Designing an antibody Fv against a Chloroflexota heme-binding protein

The target is a heme-binding protein from Chloroflexota: MSITLSEAQRIMDAAIAKAENLNIKITVSVVDNGGRTIAVNRMDGAIWASTYGSLGKAVGASAFGRPSGVMQARANEPTPSGVAQASGGHMILGQGAVPIIRDGNIEGACGVGGGTSEQDEECATAGVATI

The starting Fv, numbered sequentially along each chain: VH: QVKLVQSGAEVKKPGASVKVSCKASGYTFAQYYMAWVRQAPGQGLEWIGEIYPFDGETNYAQKFQGRATMTADTSTSTVYMELSSLRSEDTAVYYCARAYSYGWHYDVWGQGTTVTVSS VL: DIQMTQSPSSLSASVGDRVTITCQASQDIDKRLNWYQQKPGKAPKLLIYYASKLQSGVPSRFSGSGSGTDYTFTISSLQPEDIATYYCQQSYSLPSTFGGGTKVEIK

All structures and binding outcomes here are predicted rather than measured.

1. What do heavy-chain E57D and Y100K do together? E57 forms salt bridges with target R66 and R74, while Y100 grazes target E122. The variant comes out behind in the prediction, so the starting design remains the parent sequence. It has no reliable placement on the target. The shorter aspartate may struggle to reach the arginines, but either edit could be responsible.

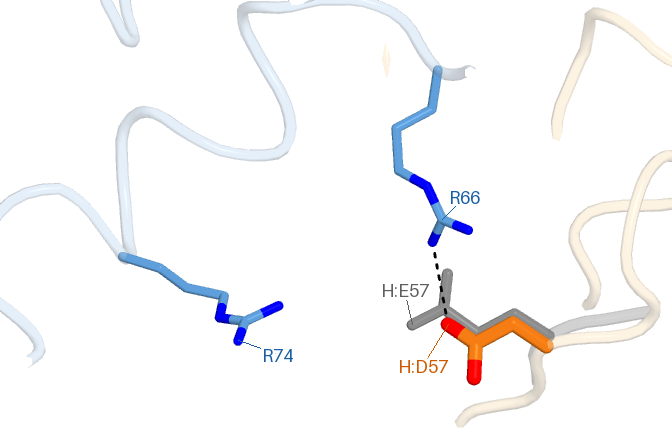
Heavy-chain E57D is shown with target R66 and R74, with the old side chain gray, the new one orange and target residues blue. Only one of the repeated predictions is pictured each time, with dashes for its possible hydrogen bonds; the description keeps to bonds found in a majority of the models.

2. How does heavy-chain Y52H fare? Y52 hydrogen-bonds to the backbone of target G65 and lies against G65, R66 and P67. The modelled interaction gets weaker, and the new contacts are uncertain. Histidine is probably too short to reproduce both the packing and the hydrogen bond.

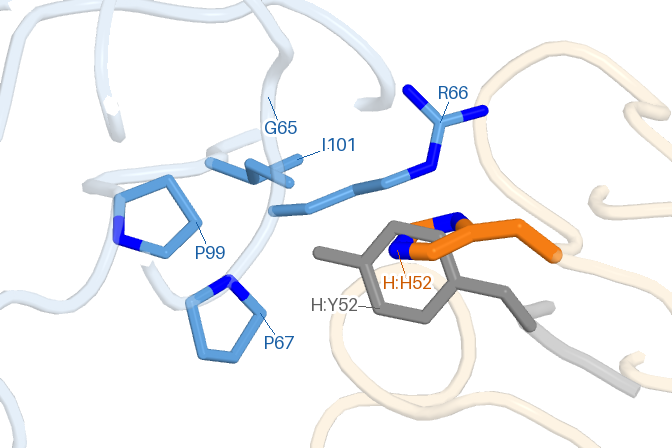
Heavy-chain Y52H is shown with target G65, R66 and P67.

3. What happens when heavy-chain E57G removes the side chain that pairs with target R66 and R74? This variant is expected to be a weaker binder. No dependable complex emerges. The lost negative charge is a likely cause, and glycine may also loosen the loop.

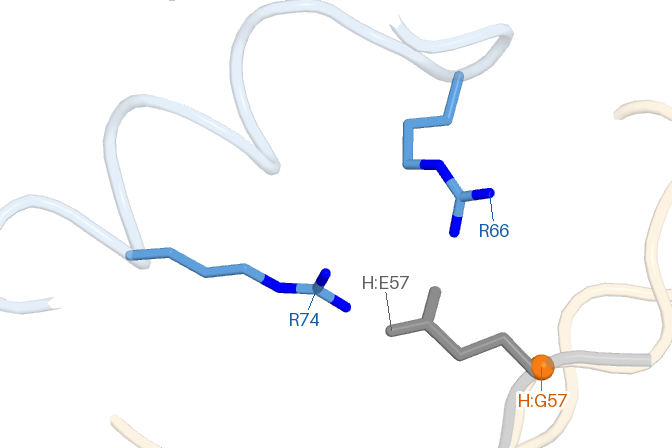
Heavy-chain E57G, overlaid on the parent's pose, is shown with target R66 and R74.

4. What comes of pairing heavy-chain Y52M with Y100Q? Y52 rests on the target's G65 to P67 loop, and Y100 brushes target E122. The pair comes out behind in the prediction, with no settled binding position. Methionine has neither tyrosine's ring nor its hydroxyl, which could matter, though the edits cannot be separated.

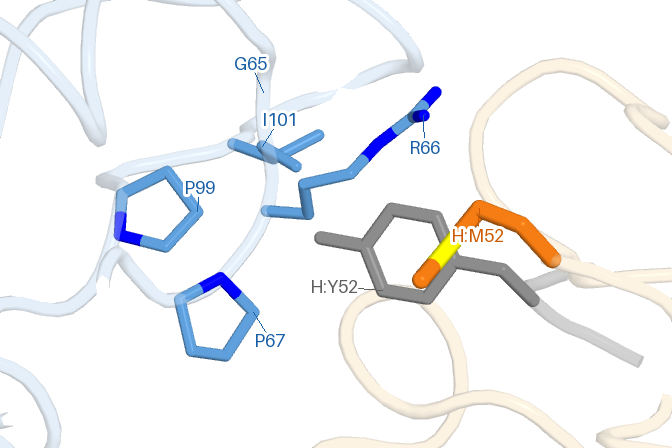
Heavy-chain Y52M appears with target G65, R66 and P67.

5. What does heavy-chain S101D do? S101 hydrogen-bonds to target E121. The modelled interaction gets weaker, and the aspartate cannot be placed with confidence. The edit replaces a hydrogen-bond donor with a negative charge, which the target's glutamate would likely repel.

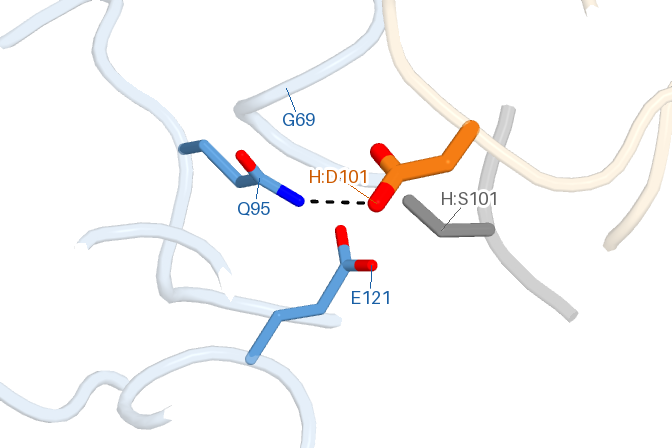
Heavy-chain S101D is shown with target G69, Q95 and E121.

6. How do heavy-chain Y52S and F54Q fare together? Y52 covers target G65, R66 and P67, while F54 sits against target I101, N105 and I106. The variant is expected to be a weaker binder, and its contacts are unresolved. Trading aromatic rings for polar side chains plausibly costs hydrophobic packing, though each edit's share is unknown.

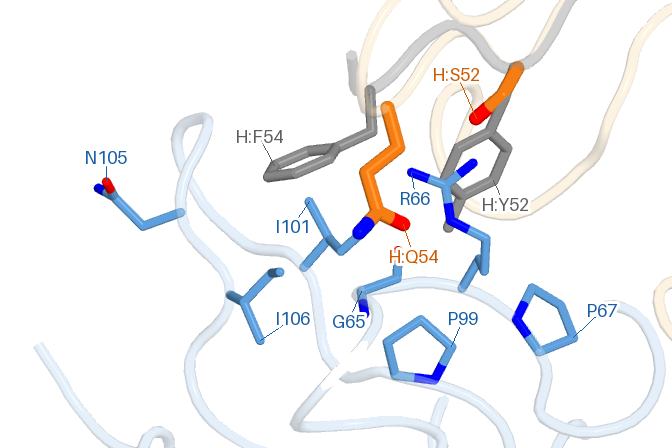
Heavy-chain Y52S and F54Q, overlaid on the parent's pose, appear with target G65, R66, P67, I101, N105 and I106.

7. What is the effect of heavy-chain Y32F with Y100K? Y32 only skims target T125, as Y100 does target E122. The variant comes out ahead in the prediction, and both edits enter the parent sequence. F32 still only skims T125, and K100 makes no lasting contact, so the contacts do not explain the gain. Y100K also appears in variant 1, which casts suspicion on E57D there.

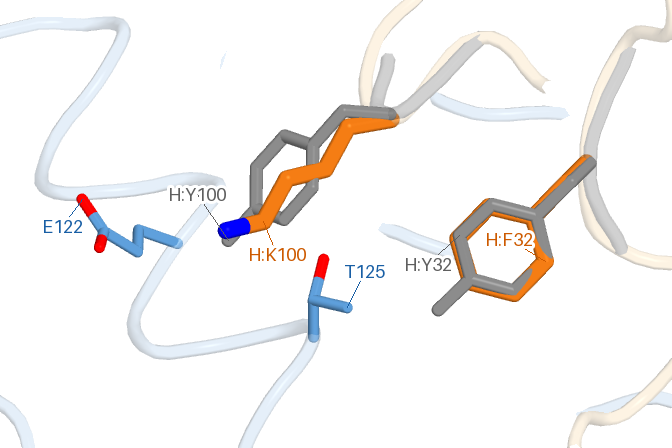
Heavy-chain Y32F and Y100K are shown with target E122 and T125.

8. What does a larger ring, heavy-chain Y52W, do where tyrosine meets target G65, R66 and P67? The modelled interaction gets much weaker. No trustworthy pose results. Tryptophan may be too bulky for this spot, and it lacks the hydroxyl that can reach the G65 backbone.

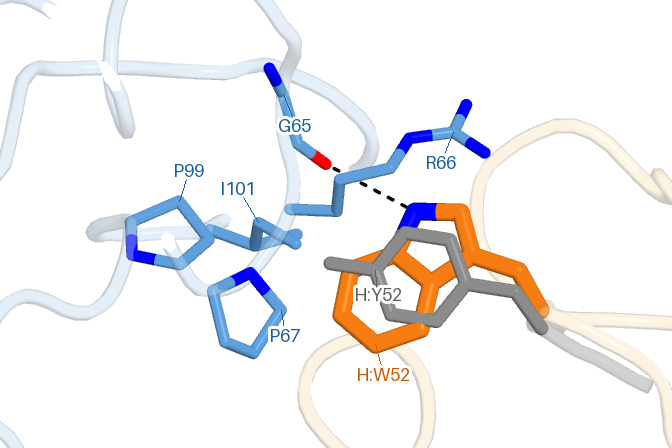
Heavy-chain Y52W appears with target G65, R66 and P67.

9. What follows from heavy-chain Q31M and H105R? Q31 leans on target I101, and H105 lightly touches target E118. This variant comes out far behind in the prediction. Methionine near isoleucine and arginine near glutamate both look chemically reasonable, and without a reliable complex the loss remains unexplained.

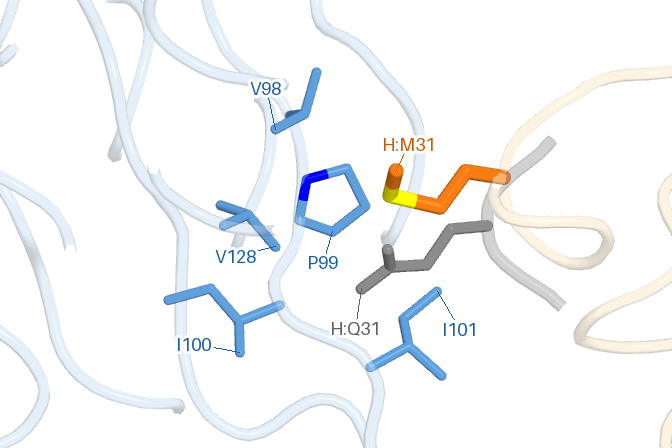
Heavy-chain Q31M is shown with target V98, P99, I100, I101 and V128.

10. How does heavy-chain Y52R fare alongside Y102W? Y52 holds the target's G65 to P67 loop, and Y102 lies against target G69. The variant is expected to be a much weaker binder, with its placement uncertain. Arginine might be repelled by target R66, or tryptophan might crowd the interface.

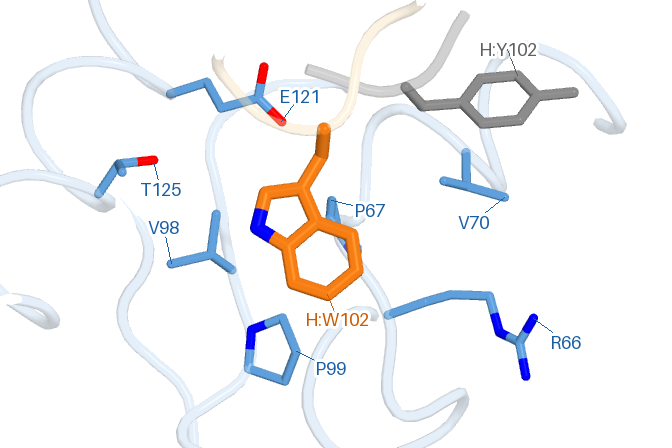
Heavy-chain Y102W, overlaid on the parent's pose, appears with target R66, P67, V70, V98, P99, E121 and T125.

11. What do heavy-chain K100W and G103S change? Neither K100 nor G103 touches the target consistently. The modelled interaction gets much stronger, and both edits join the parent sequence. W100 lies against target E121, E122 and T125, while S103 has no regular partner. Heavy-chain A30 also gains contact with target I101, and heavy-chain Q31 with target V98 and P99. The broad ring covering the target's helix is the likeliest explanation, but serine could contribute by shaping the binder's loop.

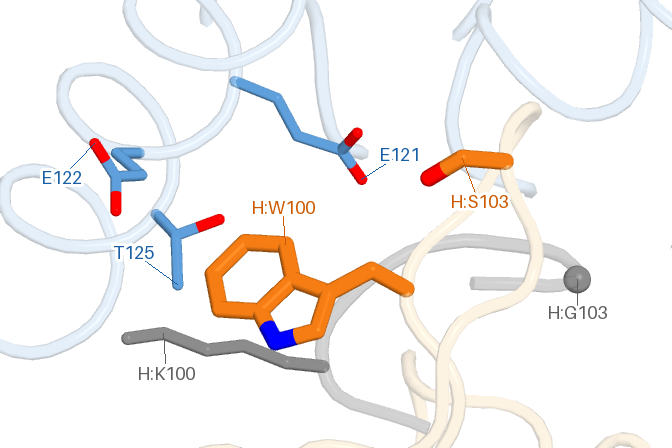
Heavy-chain K100W and G103S are shown with target E121, E122 and T125.

12. What happens with heavy-chain F54L and D55L? F54 nestles against target I101, G104, N105 and I106, and D55 forms a salt bridge with target R66. The pair comes out far behind in the prediction. L54 loses N105, L55 only grazes target F64, G65 and R66, and heavy-chain S101 loses a backbone hydrogen bond with target Q95. Reduced packing and the missing charge pair may both contribute.

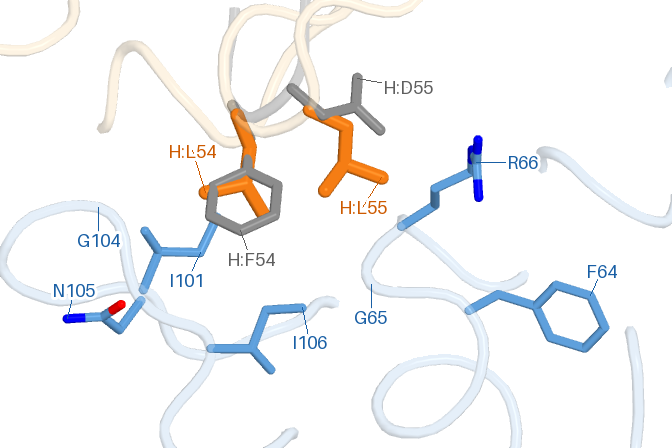
Heavy-chain F54L and D55L appear with target F64 to R66, I101 and G104 to I106.

13. What is the effect of heavy-chain S101R? In the parent sequence, S101 fits against target G69 and V70, hydrogen-bonds to E121 and has a backbone hydrogen bond with Q95. The modelled interaction gets much weaker, leaving no clear pose. Although its charge complements E121, arginine is probably too large. Together with S101D, this suggests a site suited to a small, neutral hydroxyl.

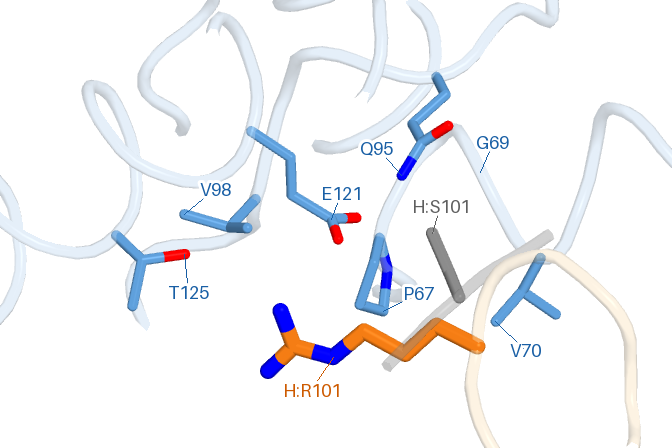
Heavy-chain S101R is shown with target G69, V70, Q95 and E121.

14. How does heavy-chain F54I fare, given that F54 covers target I101 and G104 to I106? The variant is expected to be a much weaker binder. Its contacts cannot be assigned reliably. Isoleucine is also hydrophobic, so the flat shape and reach of phenylalanine seem to matter.

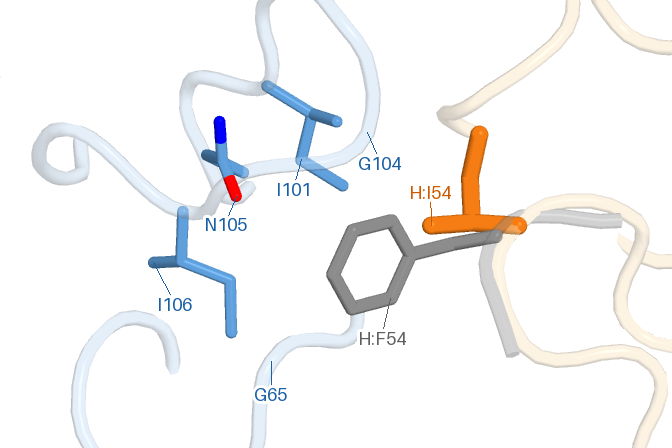
Heavy-chain F54I appears with target I101, G104, N105 and I106.

15. What does heavy-chain D55A do where aspartate pairs with target R66? It comes out behind in the prediction. A55 scarcely reaches R66, and because this edit stands alone, the lost salt bridge is the likely cause.

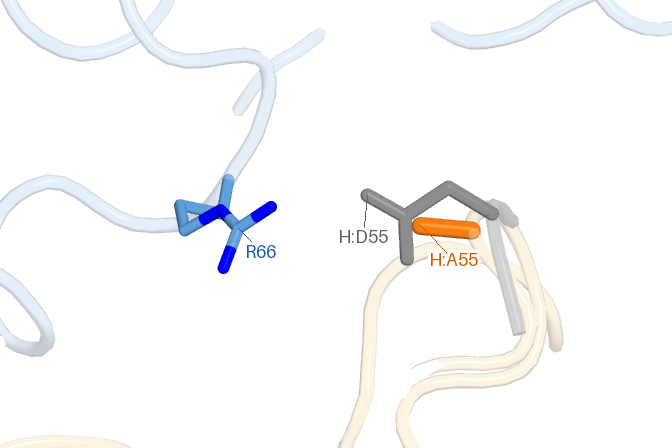
Heavy-chain D55A is shown with target R66.

16. What happens when heavy-chain F32Y restores the original tyrosine? In the parent sequence, F32 now rests against target T125. The modelled interaction gets much weaker. Y32 only brushes T125. Heavy-chain S101 gains target P67, but heavy-chain Q31 loses target V98 and P99, and heavy-chain W100 loses target E121. The added hydroxyl may be hard to bury and may shift neighbouring residues, which supports phenylalanine in this background.

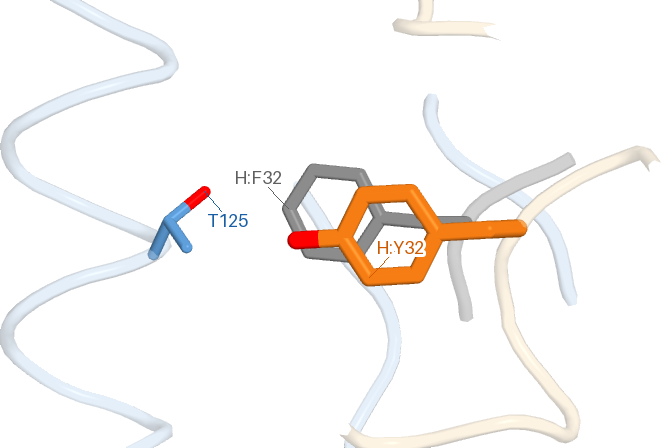
Heavy-chain F32Y is shown with target T125.

17. What does light-chain S96I do, when S96 has no persistent contact with the target? The variant is expected to be a stronger binder and becomes the parent sequence. I96 just reaches target R74, while heavy-chain W104 and light-chain R32 both gain contact with target A73. The benefit may be indirect, with isoleucine supporting nearby side chains against the target's helix.

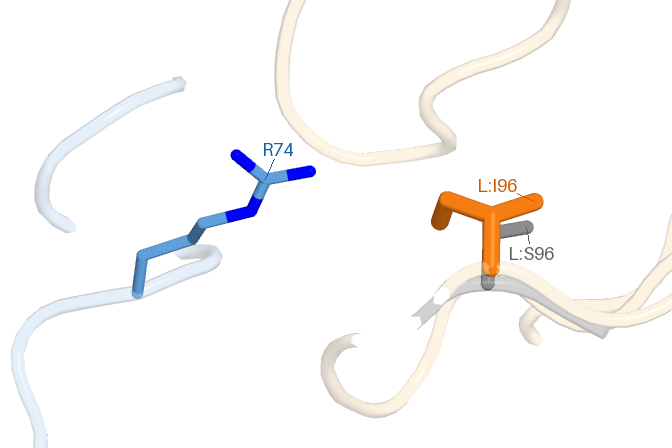
Light-chain S96I is shown with target R74.

The best design overall is variant 17, which differs from the start by heavy-chain Y32F, Y100W and G103S and light-chain S96I. It comes out far ahead of the start in the prediction, and its interface is modelled with confidence.

Its sequence is: VH: QVKLVQSGAEVKKPGASVKVSCKASGYTFAQFYMAWVRQAPGQGLEWIGEIYPFDGETNYAQKFQGRATMTADTSTSTVYMELSSLRSEDTAVYYCARAWSYSWHYDVWGQGTTVTVSS VL: DIQMTQSPSSLSASVGDRVTITCQASQDIDKRLNWYQQKPGKAPKLLIYYASKLQSGVPSRFSGSGSGTDYTFTISSLQPEDIATYYCQQSYSLPITFGGGTKVEIK

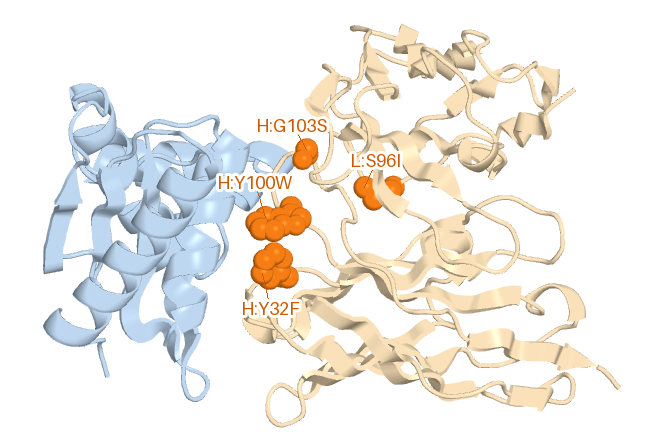
The whole final complex shows the target in pale blue and the binder in pale orange, with side chains that differ from the start as orange spheres.

For this target, the predictions favor closely fitted aromatic rings. On the heavy chain, they favor Y52 against target G65 to P67, F54 against target I101 and G104 to I106, and F32 against target T125. Heavy-chain W100 covers target E121, E122 and T125, although its gain is seen only together with G103S.

They also favor acidic side chains at heavy-chain D55 and E57, facing target R66, and a small hydroxyl at heavy-chain S101, beside target E121. Hydrophobic light-chain I96 appears to help packing near target A73 and R74. The final model also has salt bridges from heavy-chain E50 to target R74 and from light-chain K53 to target E118, which no edit tests.

On the heavy chain, the predictions argue against replacing Y52, giving up the ring at 54, removing the acids at 55 or 57, adding a hydroxyl to F32, or putting charge or bulk at 101.